# Designing a minibinder for a Pseudonocardiaceae anti-sigma factor antagonist

A surface that mixes greasy side chains with polar and charged groups sets a binder two jobs: covering the nonpolar parts closely, and replacing the hydrogen bonds that the polar parts lose when water leaves. This site, formed by helices and loops of an anti-sigma factor antagonist from Pseudonocardiaceae, posed that problem.

Target sequence: MVAAPDFLDPPGDLLRIRRELADGAVVLRVAGDVDLSTAGKLSEQLRGARDFVVPPAPVIADLDEVEFLGSAGLMALVQENEACRQRGLTLRIVSSSRLVVRAISVAGLAEVLPVLPTVQAALTMT

Starting 86-residue minibinder: SEVLKPKEVELELEDENGKEVVIPGIIEEFEDGTVKVSFLPVVKDENGEVSAGMKTVEVEVEELPNLKEIAKKLHEEFKEEVKKKR

This is the structural model for those sequences.
């Protein structure tokens, strides 16, 4: 058995994030719960992605496999979206899930955090 | 101080049109007995521009039954901050 590197998420983690590169964009595939205990991990990954990309390439947060998006998660997204805006960068949120779309919408954030239906749409948007 | 038991909350407030909006929030109670309440207010100005921010206040534990009024006050403070920037 080979010891796993530090960048692999254990199978039992409440939040699992995979990072992919696509045409200069960083795509974060986020799965599981984004709450008080896990939002810091999401924030760190978003920050790392933000520090990596060069405009016009976006940071893409794919939330299609998110199972819970609580107040801490919404705050992390708003804070990192603002950090991107201040640096001339773009954060794009992807989900076809009613859970994510509704959480953003009922908080009044739909115009601040527009949600795209697919990563492909987020990659081709100008 | 250490945070003892952070808690997520969602509070329903009215916007200027009487429509309900949900304000996400976090309550952090510290070992020294102080409580930090953070909310994510969203406002829409007269030009239709939407702004979101984070407002934090320290309160006493006995203020926690009044979270809705605290959130309303922080929302109004944020609204005035957005107006001053314009």
């Amino acid at each position: 058995m080979v010891a796993a590197p530090d960048f692999l998420d254990p199978p039992g983690d409440l939040l699992r994030i995979r990072r992919e590169l696509a045409d200069g964009a960083v795509v974060l595939r986020v799965a599981g719960d984004v709450d008080l205990s896990t939002a810091g991990k999401l924030s760190e990954q978003l920050r790392g992605a933000r520090d990596f990309v060069v405009p016009p390439a976006p940071v893409i947060a794919d939330l299609d496999e998110v199972e819970f998006l609580g107040s801490a998660g919404l705050m992390a997204l708003v804070q990192e979206n603002e950090a991107c805006r201040q640096r001339g960068l773009t954060l794009r949120i992807v989900s076809s899930s009613r859970l994510v779309v509704r959480a953003i919408s009922v908080a009044g954030l739909a115009e601040v955090l527009p949600v795209l239906p697919t990563v492909q749409a987020a990659l081709t948007m100008t | 101080s250490e945070v003892l038991k952070p808690k997520e909350v969602e509070l329903e407030l009215e916007d200027e049109n009487g429509k309900e909006v949900v304000i996400p929030g976090i309550i952090e109670e510290f070992e020294d007995g102080t409580v930090k309440v953070s909310f994510l207010p969203v406002v829409k100005d007269e030009n239709g521009e939407v702004s979101a921010g984070m407002k934090t206040v320290e309160v006493e534990v006995e203020e926690l039954p009044n979270l809705k009024e605290i959130a309303k006050k922080l929302h109004e403070e944020f609204k005035e901050e957005v107006k001053k920037k314009r």

None of these binders was made or assayed, and all structures and binding effects are computed predictions. Each candidate was built from and compared with the current lead, initially the starting design. All substitutions were in the binder.

## Candidate 1: V42A/M54F

With V42A/M54F, the design was expected to be a stronger binder, and it became the current lead. In a binder loop, M54 had touched the target's M75 and Q79, and the phenylalanine reached V78 as well, plausibly covering more nonpolar helix surface. On strand 4, the smaller A42 kept the target's G108 but lost L109, while binder A52 lost target V112. Neither substitution was tried alone, so the credit was shared.

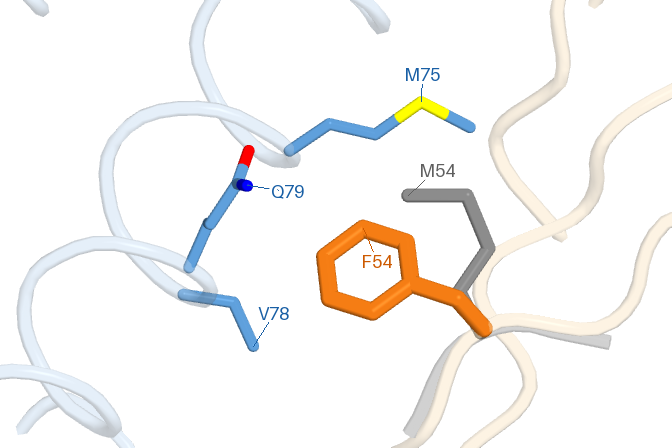
M54F beside the target's M75, V78 and Q79, with the old side chain gray, the new one orange and target residues blue. Throughout, dashed lines are the polar contacts of just the one model drawn; the text counts only contacts that most of the models share.

## Candidate 2: K7I/V50H

K7I/V50H was expected to be a much weaker binder. Position 7, on strand 1, only grazed the target's L36 with either side chain. On strand 5, V50 had rested against the target's E111 and V112, but histidine kept only E111. Binder A52 regained V112, evidently without compensating. A polar ring may have suited this spot less well than a compact aliphatic group.

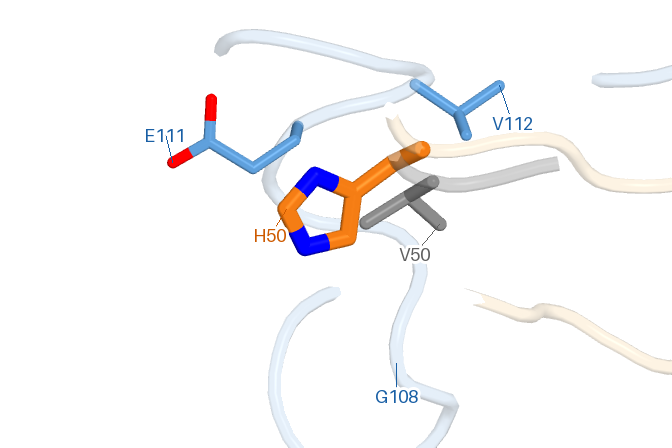
V50H with the target's G108, E111 and V112.

## Candidate 3: E8Q/F54D

A much weaker binder was also expected from E8Q/F54D. On strand 1, E8 had nestled against the target's D35, L36, G70 and S71, hydrogen bonding to the backbone of L36 and A72. Glutamine kept those neighbors but bonded to the S71 and A72 backbone, without a charge. D54 hydrogen bonded to the target's Q79 but left M75 and V78. Either the lost charge or the lost nonpolar cover could have been responsible.

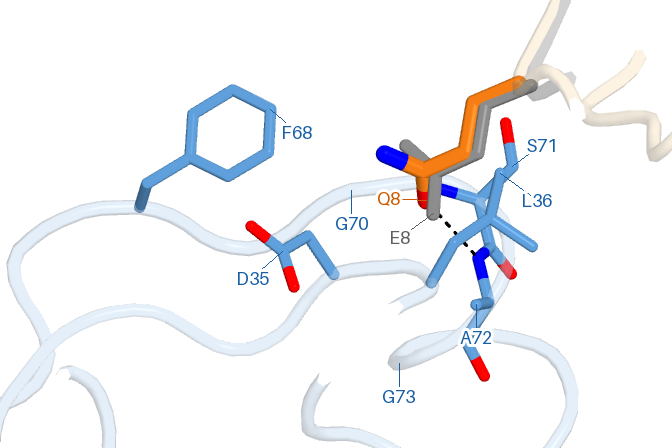
E8Q among the target's D35, L36, G70, S71 and A72.

## Candidate 4: E8I/P24S

E8I/P24S gave a design expected to bind far more weakly, with no reliable placement on the target. Isoleucine could not make E8's side-chain hydrogen bonds. Serine replaced a proline on strand 2 that had sat against the target's S71, L74 and A107. Both losses could have mattered.

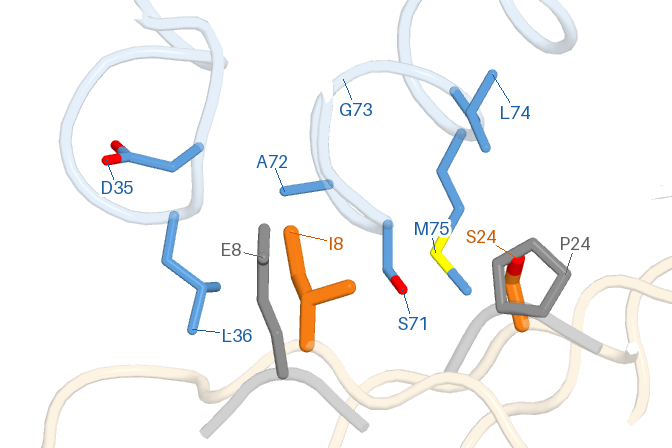
E8I/P24S laid onto the earlier design's pose, near the target's L36, S71, A72 and L74.

## Candidate 5: V50H/E69D

The V50H/E69D variant was expected to be a far weaker binder. H50 again touched the target's E111 without V112, and binder F54 lost target V78. Position 69, in the binder's first helix, had no lasting target contact before or after. A repeat loss with a different partner substitution cast suspicion on V50H, though it was never isolated.

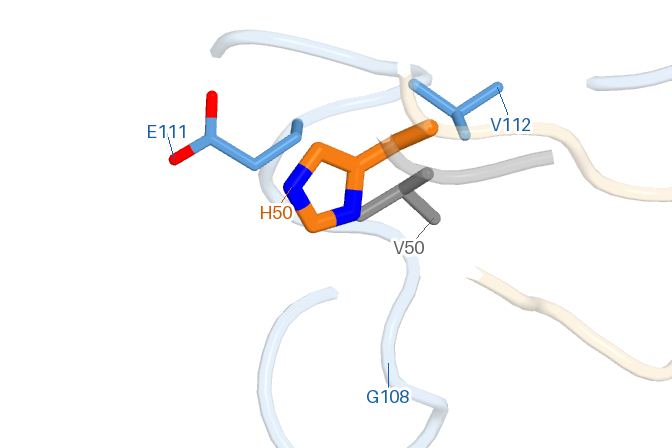
V50H near the target's G108, E111 and V112.

## Candidate 6: E8R/G48N

For E8R/G48N, much weaker binding was expected, and the complex could not be modelled with confidence. Arginine put a long, positive side chain where glutamate had accepted hydrogen bonds from the target backbone. G48, on strand 5, had only brushed the target's E111, making E8R the likelier cause.

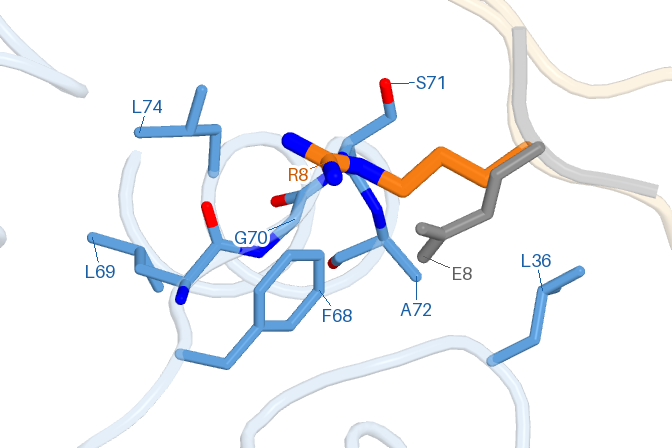
E8R laid onto the earlier design's pose, beside the target's L36, G70, S71 and A72.

## Candidate 7: P24G

P24G alone was expected to make a much weaker binder, and its position on the target became uncertain. Glycine removed the ring that had met the target's S71, L74 and A107. It probably also loosened the strand next to binder G25, whose backbone had hydrogen bonded to target S71.

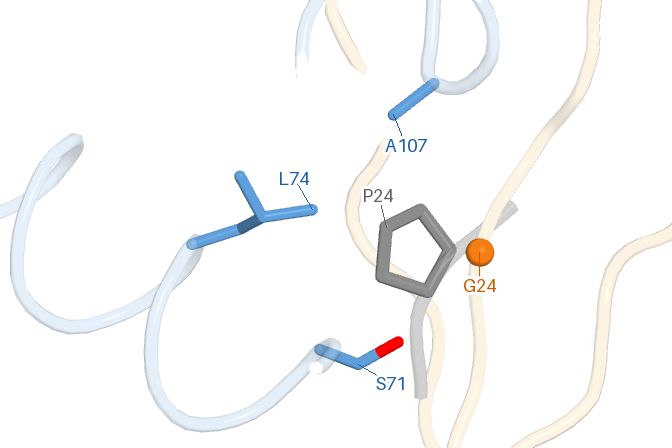
P24G with the target's S71, L74 and A107.

## Candidate 8: E8D/G25L

Combining E8D/G25L was expected to weaken binding sharply. The shorter D8 hydrogen bonded to the target's S71 and A72, but lost both the D35 contact and the bond to the L36 backbone. On strand 2, L25 preserved the backbone bond to target S71 and gained nothing through its side chain. Binder F54 also slipped away from target V78.

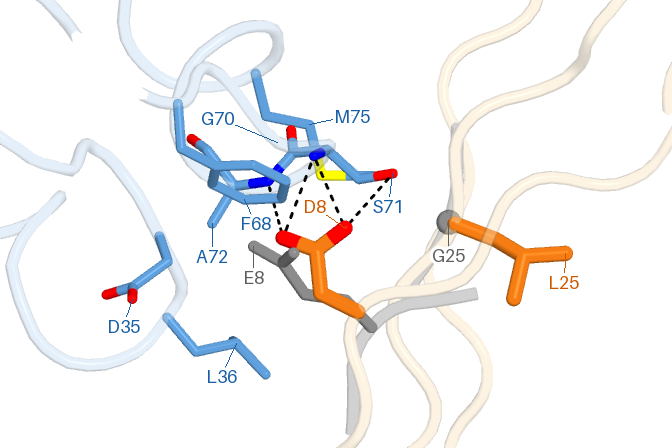
E8D/G25L around the target's D35, L36, G70, S71 and A72.

## Candidate 9: E8R/L40F

E8R/L40F was expected to be a far weaker binder and yielded no dependable binding geometry. The charge at position 8 was again reversed. L40, in a loop, had fitted against the target's L74, M75 and V78. Phenylalanine might have crowded that patch, but its effect could not be separated from arginine's.

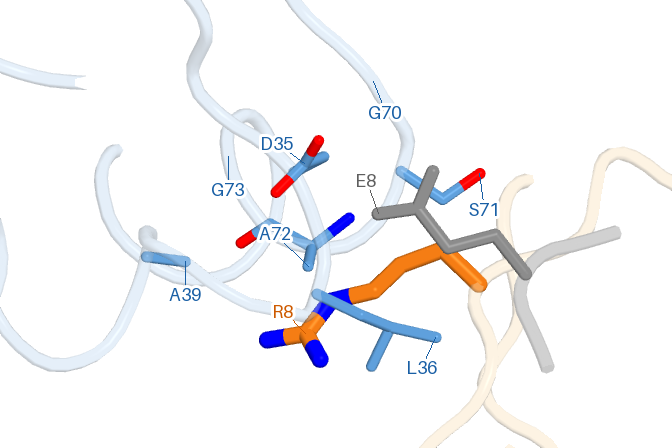
E8R laid onto the earlier design's pose, near the target's D35, L36, S71 and A72.

## Candidate 10: E8D

On its own, E8D was expected to give a much weaker binder. Aspartate touched only the target's S71 and made none of glutamate's hydrogen bonds, while binder F54 lost target V78 and Q79. The charge was unchanged, so reach apparently mattered too. One extra methylene seemed to let glutamate bridge the target's L36 loop and the helix beginning at S71, where backbone NH groups could welcome a carboxylate.

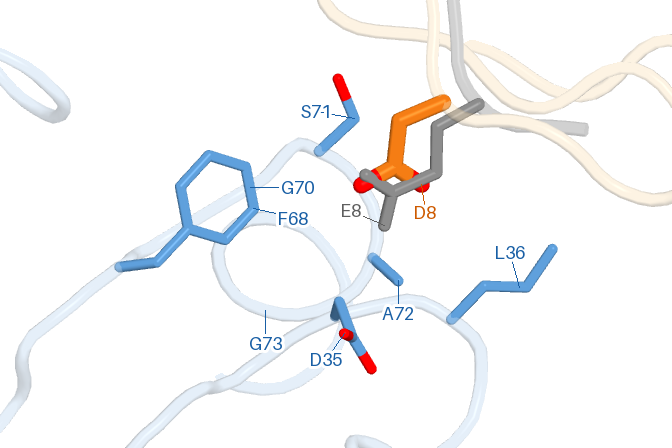
E8D among the target's D35, L36, G70, S71 and A72.

## Candidate 11: E10D/F54T

E10D/F54T was expected to bind about as well as the current lead and was not carried forward. Position 10, on strand 1, stayed at the fringe of the target's S71. T54 kept the target's M75 but gave up V78 and Q79. The aromatic ring therefore seemed dispensable, at least alongside E10D.

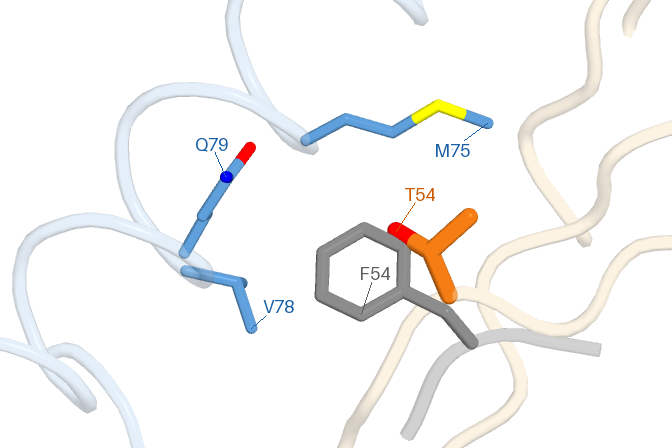
F54T with the target's M75, V78 and Q79.

## Candidate 12: S38K

S38K was expected to be a stronger binder and became the current lead. On strand 3, serine had scarcely reached the target's M75, whereas lysine lay against it. The likely benefit came from lysine's methylene groups, which can cover a methionine while the charged tip stays in water.

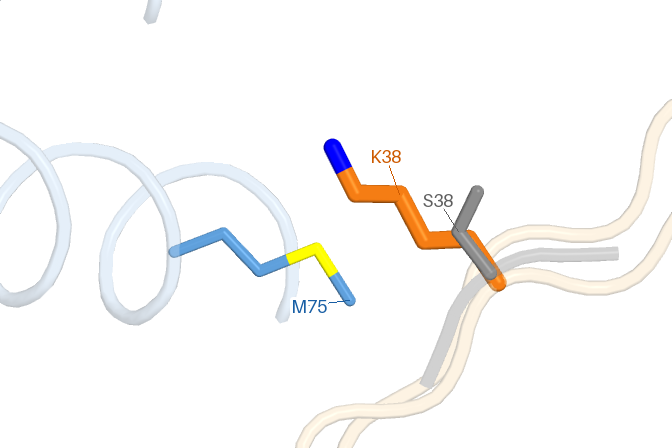
S38K beside the target's M75.

## Candidate 13: E10R/K44R

With E10R/K44R, expected binding was essentially unchanged, and the current lead stayed. R10 skimmed the target's S71, as glutamate had, and also V106. On strand 4, R44 preserved lysine's salt bridge to the target's E111. Reversing the charge at position 10 seemed to matter little.

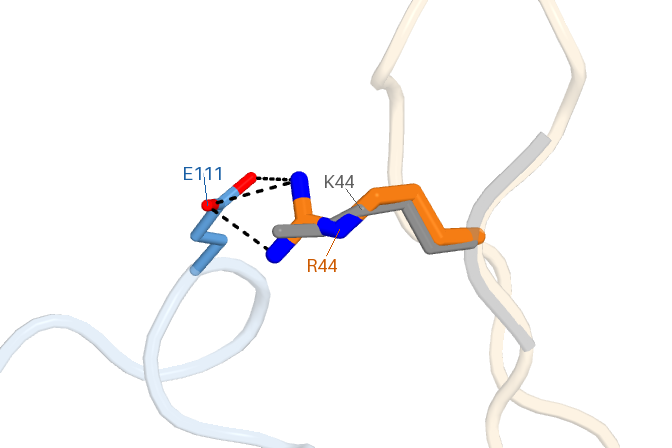
K44R with the target's E111.

## Candidate 14: K44R

K44R by itself was expected to be neither a stronger nor a weaker binder, and it was not kept. The salt bridge to the target's E111 persisted, suggesting that either positive side chain served equally well.

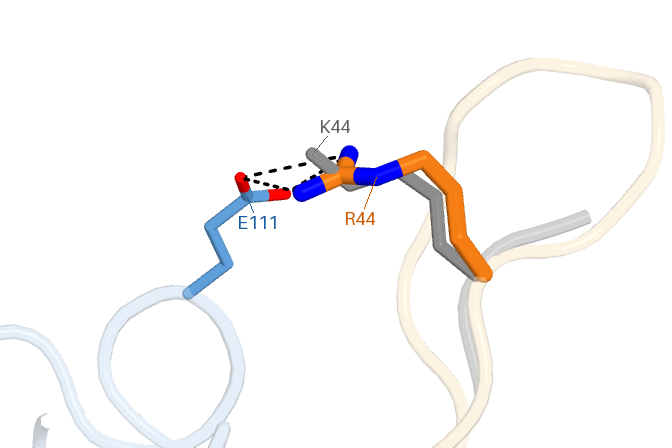
K44R at the target's E111, with the old binder laid onto the new pose.

## Candidate 15: E8F

A far weaker binder was expected from E8F, which could not be placed reliably. In the current lead, E8 had hydrogen bonded to the backbone of the target's L36, S71 and A72. A bulky ring offered those polar groups no comparable partner, despite the leucine side chain nearby.

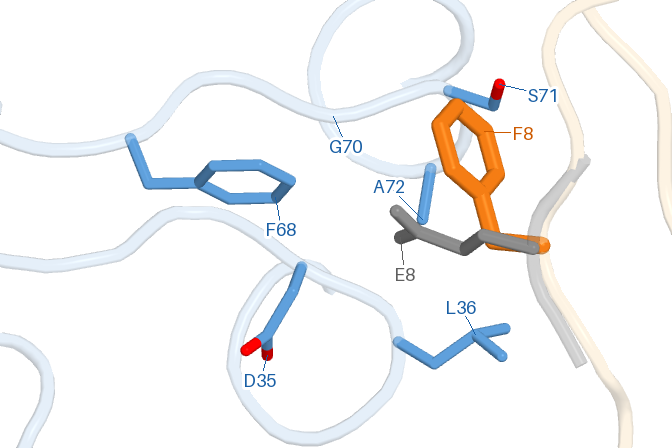
E8F laid onto the earlier design's pose, among the target's D35, L36, G70, S71 and A72.

## Candidate 16: P6A/E10L

P6A/E10L was expected to be a stronger binder and became the current lead. On strand 1, A6 kept proline's contact with the target's L36, and L10 remained marginal to S71. Binder V22 lost its backbone hydrogen bond to target V106, and binder A42 lost target G108. The contacts did not explain the gain, and neither substitution was isolated.

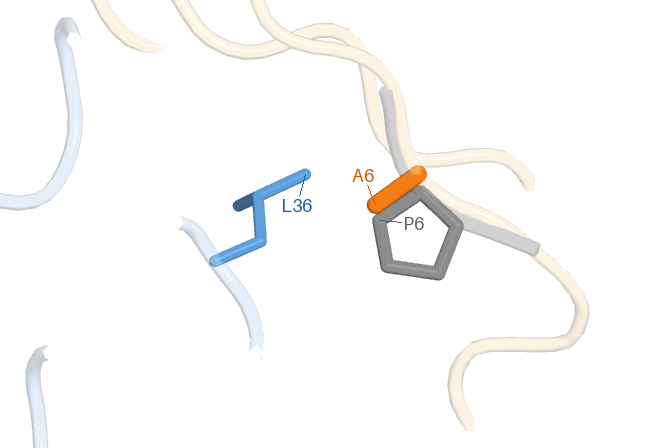
P6A beside the target's L36.

## What the predictions favor for this target

The best design overall was candidate 16, carrying P6A/E10L/S38K/V42A/M54F. It had a confidently modelled interface and was expected to be a far stronger binder than the starting design.

Final sequence: SEVLKAKEVLLELEDENGKEVVIPGIIEEFEDGTVKVKFLPAVKDENGEVSAGFKTVEVEVEELPNLKEIAKKLHEEFKEEVKKKR

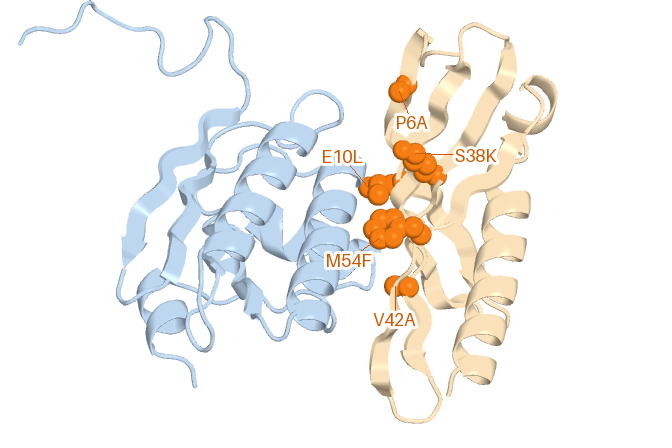
The final complex, with the target pale blue, the binder pale orange and side chains that differ from the start as orange spheres.

The predictions favored a polar anchor, with glutamate at binder position 8 bonding to the backbone of the target's L36, S71 and A72. Every candidate that replaced it fared much worse, including the lone aspartate and phenylalanine substitutions. Beside it, they favored proline at 24 against the target's S71, L74 and A107, with the backbones of binder V9 and G25 bonding to S71.

Nonpolar cover made up most of the remaining interface. Binder I26 met the target's L36, A72 and M75, and binder L40 met L74, M75 and V78, although neither was varied alone. The predictions favored lysine over serine at 38, next to target M75. Position 54 accommodated phenylalanine or threonine, and position 10 accepted varied chemistry. At the target's E111 and V112, the predictions supported lysine or arginine at binder position 44 and valine at 50.

The changes to avoid were shortening, neutralizing or reversing the charge of E8, removing the P24 ring and, less certainly, placing histidine at 50.